Mutating an antibody Fv against a DUF551 domain-containing protein

Let's begin with the surface our antibody covers. The target is a DUF551 domain-containing protein, and this face of it is mostly loops and strands, with acidic side chains lying among hydrophobic ones. Every structure and every effect on binding that we discuss is computed, with nothing measured.

Here is the target: MQILINALDKIKKEISPASSLYDRGWNDALEKAKECFTSYNPVIEWIPTELMLPPEPDEDVDIEELPQYTVTIKGAEWPTSLRYIGNGEWADVGVGREIKYTVSAWMPMPEAYKEN

And here is the starting Fv: VH: EVQLEESGPELVKPGASVKISCKASGYIPPASVANWLRQKPGQGLEWIGWVLLDQTKYNEKFKDKATLTADTSSSIVYMHLSSLTSDDNAVYFCTRNTQESSLAYWGEGTLLTVSS VL: DILMTQTPLSLPVSLGDQASISCRSSQSLLEKHKLNALEWYLQKPGQSPTLLIYKASRRASGVPDRFSGSGSGTDFTLKISRVEAEDLGVYYCFQFLKSPYTFGAGTKLEVK

Backbone model:
Amino acid sequence: MQILINALDKIKKEISPASSLYDRGWNDALEKAKECFTSYNPVIEWIPTELMLPPEPDEDVDIEELPQYTVTIKGAEWPTSLRYIGNGEWADVGVGREIKYTVSAWMPMPEAYKEN
Amino acid sequence: EVQLEESGPELVKPGASVKISCKASGYIPPASVANWLRQKPGQGLEWIGWVLLDQTKYNEKFKDKATLTADTSSSIVYMHLSSLTSDDNAVYFCTRNTQESSLAYWGEGTLLTVSS
Amino acid sequence: DILMTQTPLSLPVSLGDQASISCRSSQSLLEKHKLNALEWYLQKPGQSPTLLIYKASRRASGVPDRFSGSGSGTDFTLKISRVEAEDLGVYYCFQFLKSPYTFGAGTKLEVK
Repeated sequence: MQILINALDKIKKEISPASSLYDRGWNDALEKAKECFTSYNPVIEWIPTELMLPPEPDEDVDIEELPQYTVTIKGAEWPTSLRYIGNGEWADVGVGREIKYTVSAWMPMPEAYKEN
Repeated sequence: EVQLEESGPELVKPGASVKISCKASGYIPPASVANWLRQKPGQGLEWIGWVLLDQTKYNEKFKDKATLTADTSSSIVYMHLSSLTSDDNAVYFCTRNTQESSLAYWGEGTLLTVSS
Repeated sequence: DILMTQTPLSLPVSLGDQASISCRSSQSLLEKHKLNALEWYLQKPGQSPTLLIYKASRRASGVPDRFSGSGSGTDFTLKISRVEAEDLGVYYCFQFLKSPYTFGAGTKLEVK
């Protein structure tokens, strides 16, 4: 993402009071293109749980239908997947609910790569 | 697939202690739960406790008998049994969960015989 | 403590019969999000138990479709549509909702 934005900034035209409408329109188009790149290429990054939690699920939704998130569990060497079950709690189906995962950060699961 | 290798059979005298190991091979989730269970000859299954990272939970019945530890870097868990008597004669199983199921993988069992 | 009551304790069958095993818990095993903390295992003679059913009704990998689990809350059933020789052994239900985690006493499936 930032690499593409930097490339667009490198071709930006220098503007002065004598600049043509074409040069001003070129810079406006570059700014619009940067907005389009941001819109189509969202940044995926870790979200700290102290900053924000995933949407609260309805209690009536079957656990198998709850979304999985990529999480960092405190003390674990590698990220894994857990379901967010609400009220700051995270679960694997095979683990009793009295077990408390300490999740420090999470991110949405990306969609599968689609081939043309 | 995941395989759990328990340490071999133990023959010990009353009052001794033993340390049973359970080594996982194959993929284990970074924060998987290991359970320990007991089966006395001709009897059913009893839950002893679980270990998850630095957390443990014990069946109150075994709180003064068993101590569970884990070496997460090598996927080995241990159960230390103390002050052994003939009441402790049994096969001892270790298990690991998956993200969907609790006692998904089972060791072959460790036969403990306390002789007089 | 959550008591798990299995019936029958002994189930003699002819090969090819349907078998049905009941498991009843003293407290509901139903969690939020429709999760029943209930599993079924088969222990063949001289072997470790193996997982048959998780989440009360889901077959574990490699388990034939003649096995089915059903029930919710306090009443659960394991059915075998046509018993084969490899199905003989002791069946256990198990709850992991609340410590101490507990098993039923077992149901021995054996040939008449």

Antibody residues carry HC or LC, for heavy or light chain, and are numbered sequentially along each chain. Residues without a prefix belong to the target. Each design is made from, and compared with, the best one so far, which we call the baseline.

1. We start with LC E31D + L35F, and predicted binding is reduced. LC Asp31 stays against Arg97 and adds a salt bridge to it, while LC Phe35 reaches Val93 as well as Ile63. However, HC Gln99 loses its backbone hydrogen bond with Val93. That may be part of the cost, but we cannot tell which mutation is responsible.

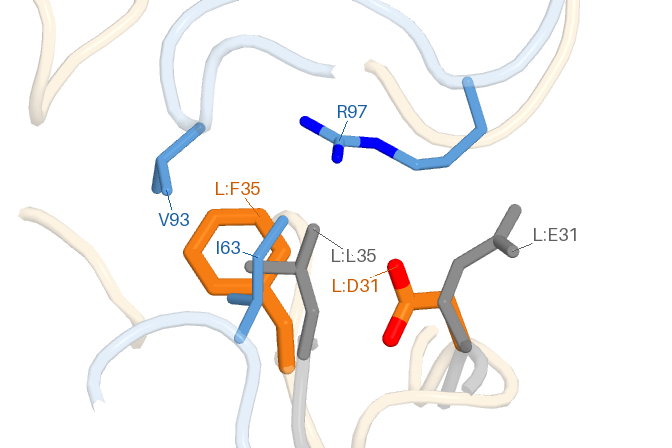
LC E31D + L35F beside Ile63, Val93 and Arg97, with old side chains in gray, new ones in orange and target residues in blue. Throughout, dashed lines are the polar contacts of just the one model drawn; only those that persist from model to model count as bonds in the text.

2. HC Q99L is a poorer predicted binder. Leucine keeps the contact with Asp92 and also rests against Gln68 and Ser81, but it cannot make glutamine's hydrogen bond to the Ser81 backbone. That bond seems to be worth more than the extra packing.

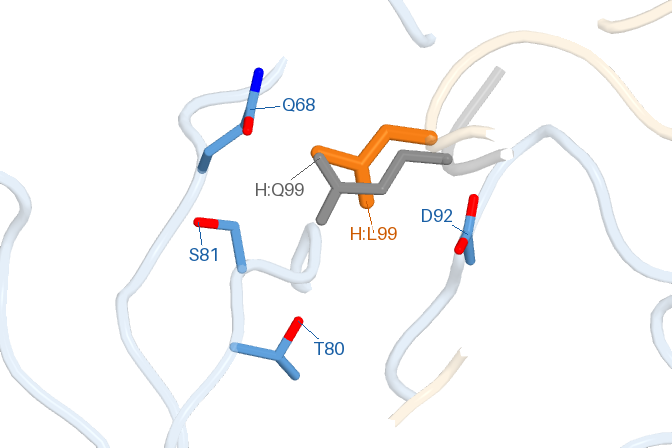
HC Q99L with Gln68, Thr80, Ser81 and Asp92.

3. With LC H33N, computed binding goes down. The histidine, in CDR-L1, nestles among Pro57, Glu59, Ile63, Leu66 and Ile85, and hydrogen-bonds to the backbones of Asp58, Val61 and Ile85. Asparagine reaches only Asp62 and Ile63, so it is probably too small to span this pocket.

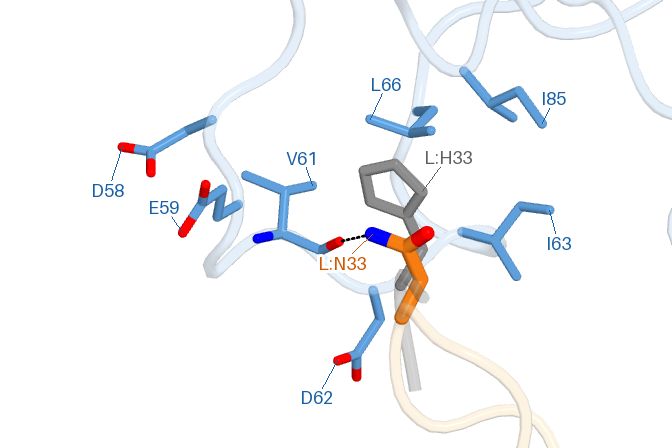
LC H33N among Asp58, Glu59, Val61, Asp62, Ile63, Leu66 and Ile85.

4. Next is LC Y101N, and predicted binding is unchanged. The tyrosine in CDR-L3 hydrogen-bonds to Glu98, whereas asparagine makes no lasting contact. Apparently that bond is dispensable.

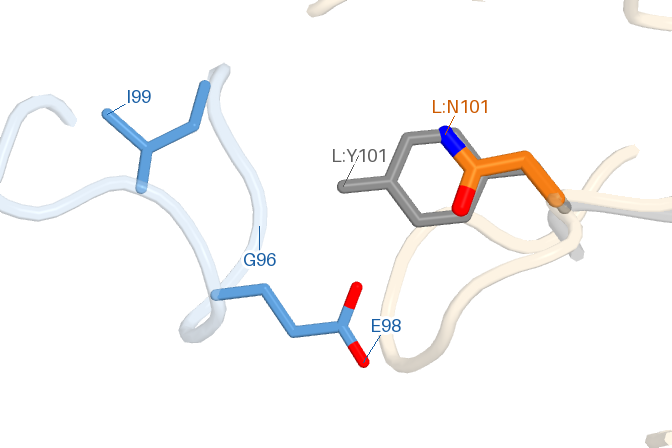
LC Y101N near Gly96, Glu98 and Ile99.

5. HC L52T + LC S99G is predicted to bind about as well as the baseline. HC Thr52 only grazes Ile99, as the leucine does. LC Gly99 gives up a side-chain hydrogen bond to Glu98 but keeps the one from its backbone, which may be enough.

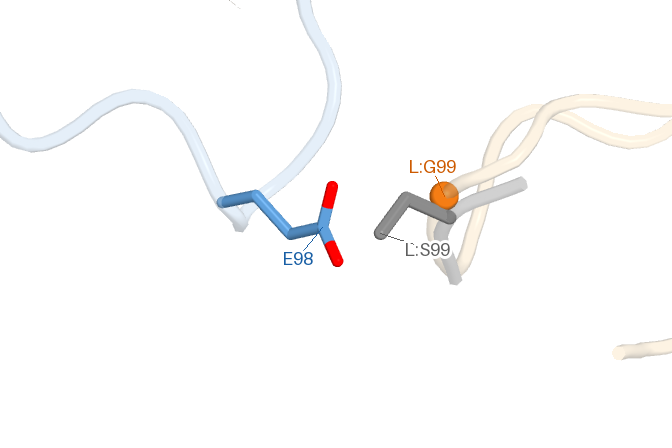
LC S99G beside Glu98.

6. LC L35V is predicted to impair binding. Both leucine and valine lie against Ile63, so the contacts offer no clear explanation. Perhaps the shorter side chain fills the space less well.

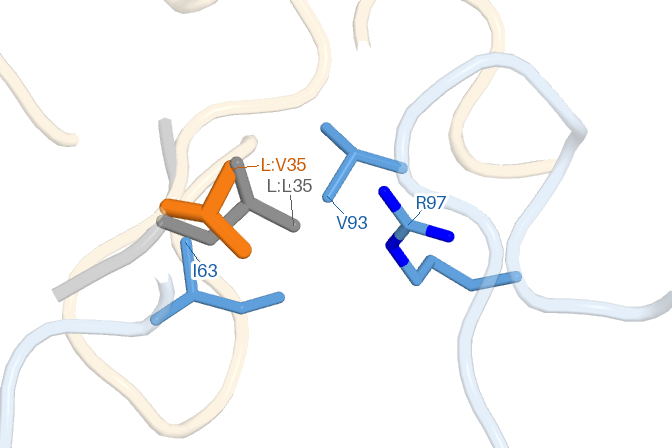
LC L35V with Ile63, Val93 and Arg97.

7. For HC L53Y + LC K34H, computed binding stays level. HC Tyr53 extends its contact from Gly75 to Ala76, and LC His34 adds contact with Asp60 and a hydrogen bond to Asp62. Next door, LC His33 loses its bond to the Ile85 backbone, possibly offsetting those gains.

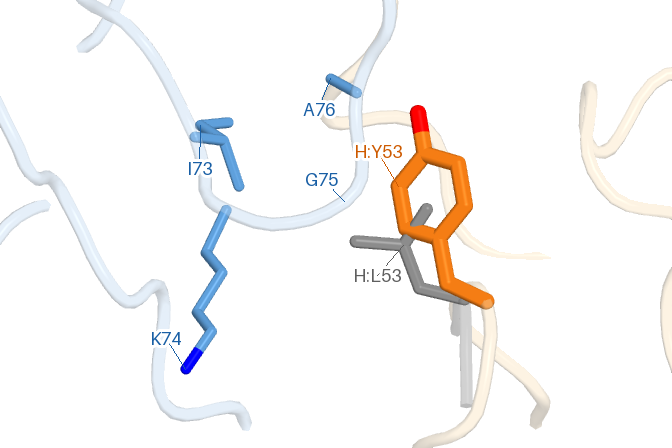
HC L53Y alongside Ile73, Lys74, Gly75 and Ala76.

8. HC A31L + LC Y101E is predicted to bind worse. HC Leu31 touches Ala76 and Thr80 as well as Ile73, while HC Pro30 loses Thr80. LC Glu101 drops the hydrogen bond to Glu98 and brings a negative charge toward it. Crowding or repulsion could be at work, and this pair does not separate them.

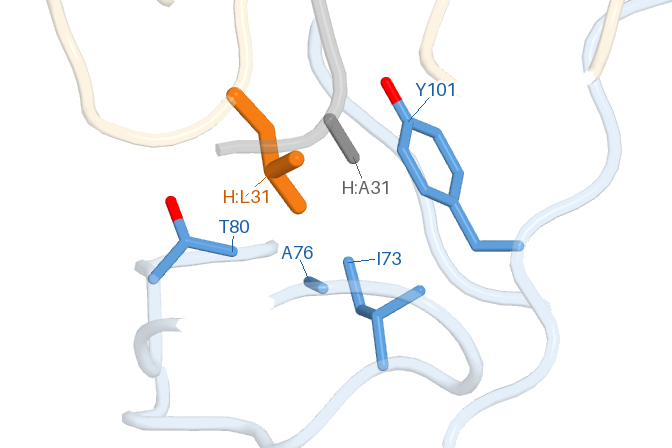
HC A31L with the target's Ile73, Ala76, Thr80 and Tyr101.

9. With HC P30K + LC K98N, predicted binding is reduced. The proline in CDR-H1 sits against Trp78 and Thr80, and lysine retains only Trp78. LC position 98 just brushes Glu98 either way. Lost packing is a plausible cause, though neither mutation is tested alone.

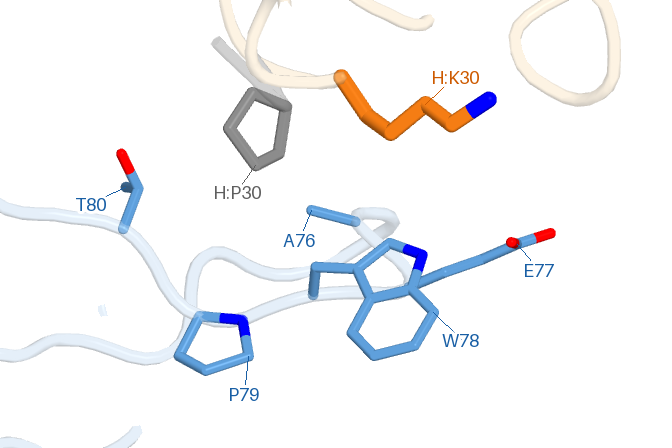
HC P30K beside the target stretch from Ala76 to Thr80.

10. Now take HC E100P: predicted binding is improved. This CDR-H3 glutamate forms a salt bridge with Arg83, but it also lies close to Glu64, a like charge. Proline gives up both and leans on Val93, while HC Ala31 shifts from Ile73 to the target's Tyr101. Relief from repulsion, together with the new contacts, probably outweighs the lost bridge. This design becomes the baseline.

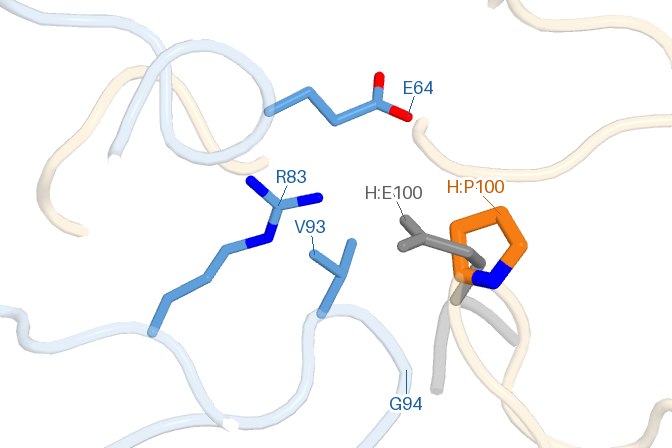
HC E100P with Glu64, Arg83, Val93 and Gly94.

11. HC A31N + LC K32R is a better predicted binder. HC Asn31 keeps alanine's contacts with the target's Tyr101, adds hydrogen bonds to Thr80 and Asp92, and fits against Thr80 and Leu82. Where LC Lys32 simply touches Glu59, arginine forms salt bridges with Glu59 and Glu89 and bonds to the Ile85 backbone. Either mutation could be helping, and we carry both forward.

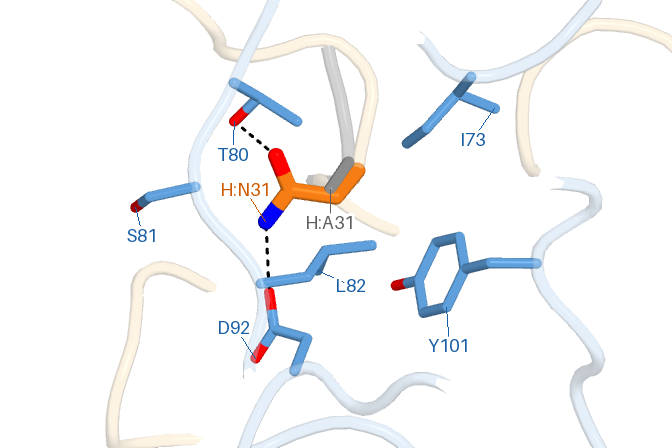
HC A31N among the target's Thr80, Ser81, Leu82, Asp92 and Tyr101.

12. HC L53W + LC A37F leaves predicted binding unchanged. HC Leu53 only skims Ile73 and Lys74, and tryptophan finds no stable partner. LC Phe37 just reaches Val95, Gly96 and Arg97, which alanine does not. Such marginal contacts seem to count for little, and we keep neither mutation.

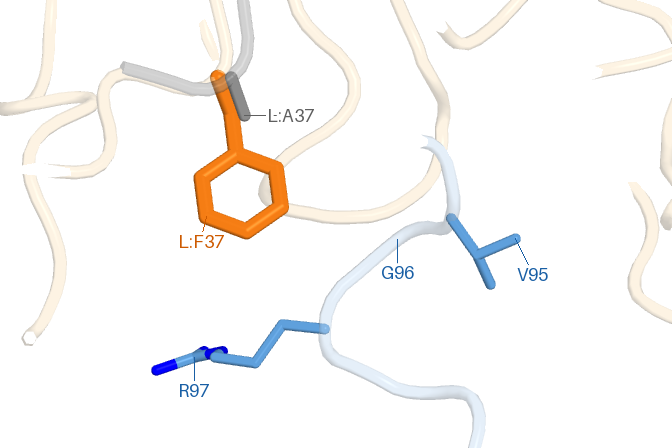
LC A37F near Val95, Gly96 and Arg97.

13. With HC L52F + LC A37F, computed binding holds steady. HC Phe52 adds Ile99 to leucine's contact with the target's Tyr101, and LC Phe37 settles against Gly96 and Arg97. Meanwhile, CDR-H3 loses hydrogen bonds to the Val93 and Gly94 backbones, so gains and losses may cancel. The baseline stands.

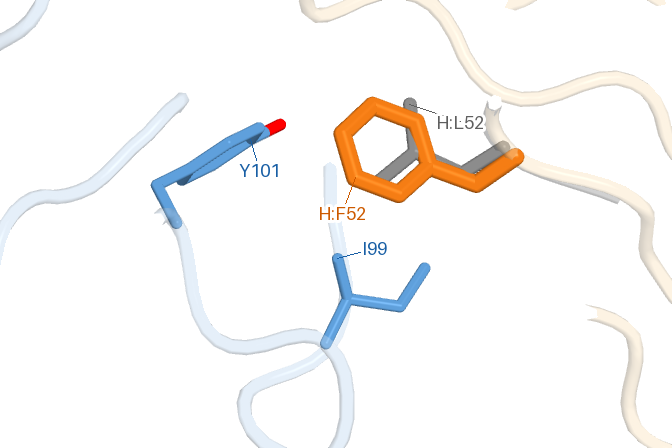
HC L52F with the target's Ile99 and Tyr101.

14. LC E31D on its own is predicted to bind worse. Glutamate lies along Arg97, while the shorter aspartate makes a salt bridge but loses that packing. Hydrogen bonds from CDR-H3 to Asp92, Val93 and Gly94 also disappear. Since the charge is the same, side-chain length appears to matter here.

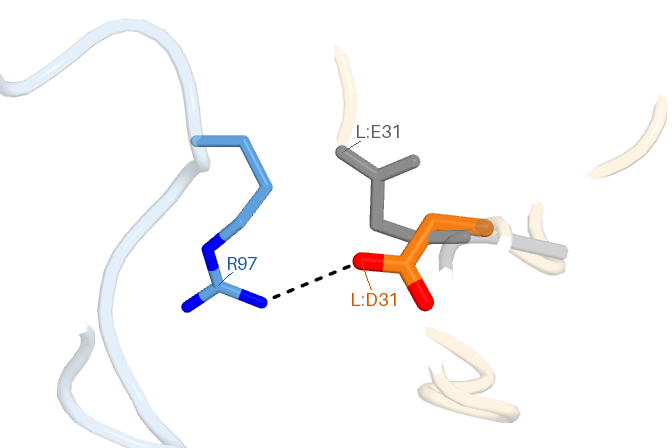
LC E31D beside Arg97.

15. With LC L35W + A37F, computed binding goes up. LC Leu35 touches only Ile63, whereas tryptophan also covers Ala91, Val93 and Arg97 and hydrogen-bonds to the Val93 backbone. LC Phe37 adds packing against Gly96 and Arg97. Its earlier pairings bring no gain, which hints at a role for the broad indole ring, but the two mutations may depend on each other. Both enter the baseline.

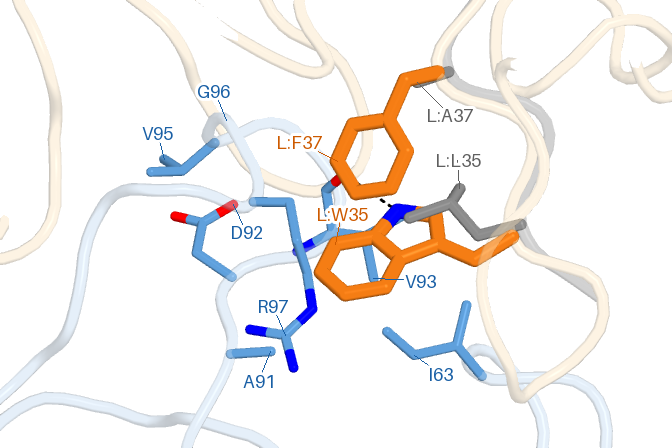
LC L35W + A37F with Ile63, Ala91, Val93, Gly96 and Arg97.

16. HC P100E + LC W35L, which restores two starting residues, is a poorer predicted binder. HC Glu100 regains the Arg83 salt bridge but loses proline's contact with Val93 and its backbone bond with Gly94. LC Leu35 holds Ile63 and Val93 but gives up Ala91, Arg97 and the hydrogen bond. LC Phe37, still present, evidently cannot make up the difference.

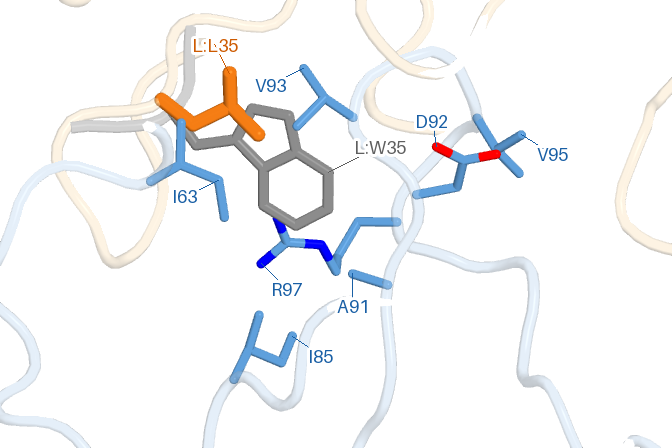
LC W35L among Ile63, Ile85, Ala91, Val93 and Arg97.

17. For HC N31Q + P100T, predicted binding is unchanged. HC Gln31 preserves asparagine's contacts and adds a hydrogen bond to the Ser81 backbone, while HC Thr100 has only a light touch on Val93 and Gly94. Both may be tolerated, or a gain may hide a loss. We keep the baseline.

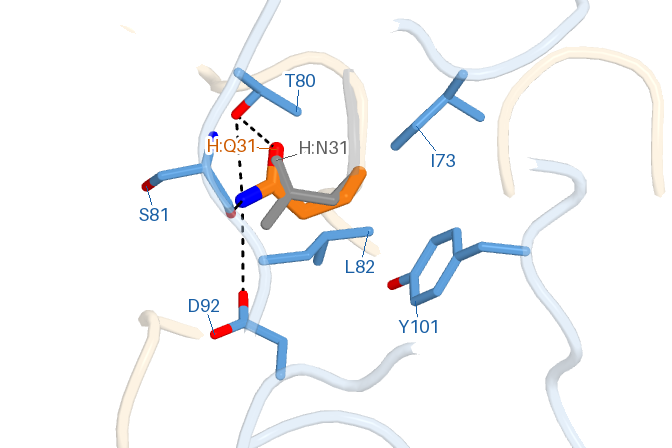
HC N31Q with the target's Thr80, Ser81, Leu82, Asp92 and Tyr101.

The best overall is therefore design 15, which carries HC A31N + E100P and LC K32R + L35W + A37F. It is predicted to bind far better than the starting Fv, and its interface is modelled with confidence.

Here is its sequence: VH: EVQLEESGPELVKPGASVKISCKASGYIPPNSVANWLRQKPGQGLEWIGWVLLDQTKYNEKFKDKATLTADTSSSIVYMHLSSLTSDDNAVYFCTRNTQPSSLAYWGEGTLLTVSS VL: DILMTQTPLSLPVSLGDQASISCRSSQSLLERHKWNFLEWYLQKPGQSPTLLIYKASRRASGVPDRFSGSGSGTDFTLKISRVEAEDLGVYYCFQFLKSPYTFGAGTKLEVK

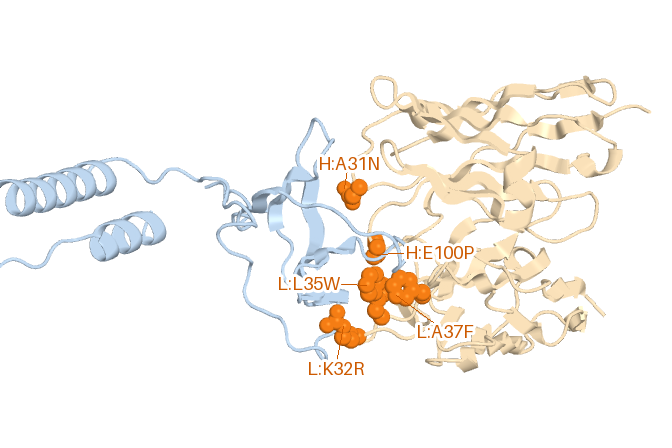
The whole final complex, with the target in pale blue, the antibody in pale orange and side chains that differ from the start as orange spheres.

So what does this target want? On the light chain, the predictions favor a CDR-L1 that fills space and bonds to exposed target backbone. That means LC His33 in the pocket by Leu66 and Ile85, and the aromatic pair LC Trp35 and LC Phe37 against Ile63 and the stretch from Ala91 to Arg97. Complementary charges surround them: LC Glu31 meets Arg97, LC Arg32 meets Glu59 and Glu89, and LC Lys55 and LC Arg58, neither of them varied here, meet Asp62 and Glu64.

On the heavy chain, the predictions favor amide side chains at HC 31, facing Thr80 and Asp92, and at HC 99, facing the Ser81 backbone. They also favor a compact, uncharged residue such as proline at HC 100. The mutations tried at HC 52 and HC 53 appear to offer little.

The same predictions argue against an acid at HC 100 near Glu64, shorter side chains at LC 31, LC 33 or LC 35, and trading the hydrogen bond of HC Gln99 for hydrophobic contact. And since a design can gain a salt bridge while its computed binding falls, weigh each new contact against what is lost around it.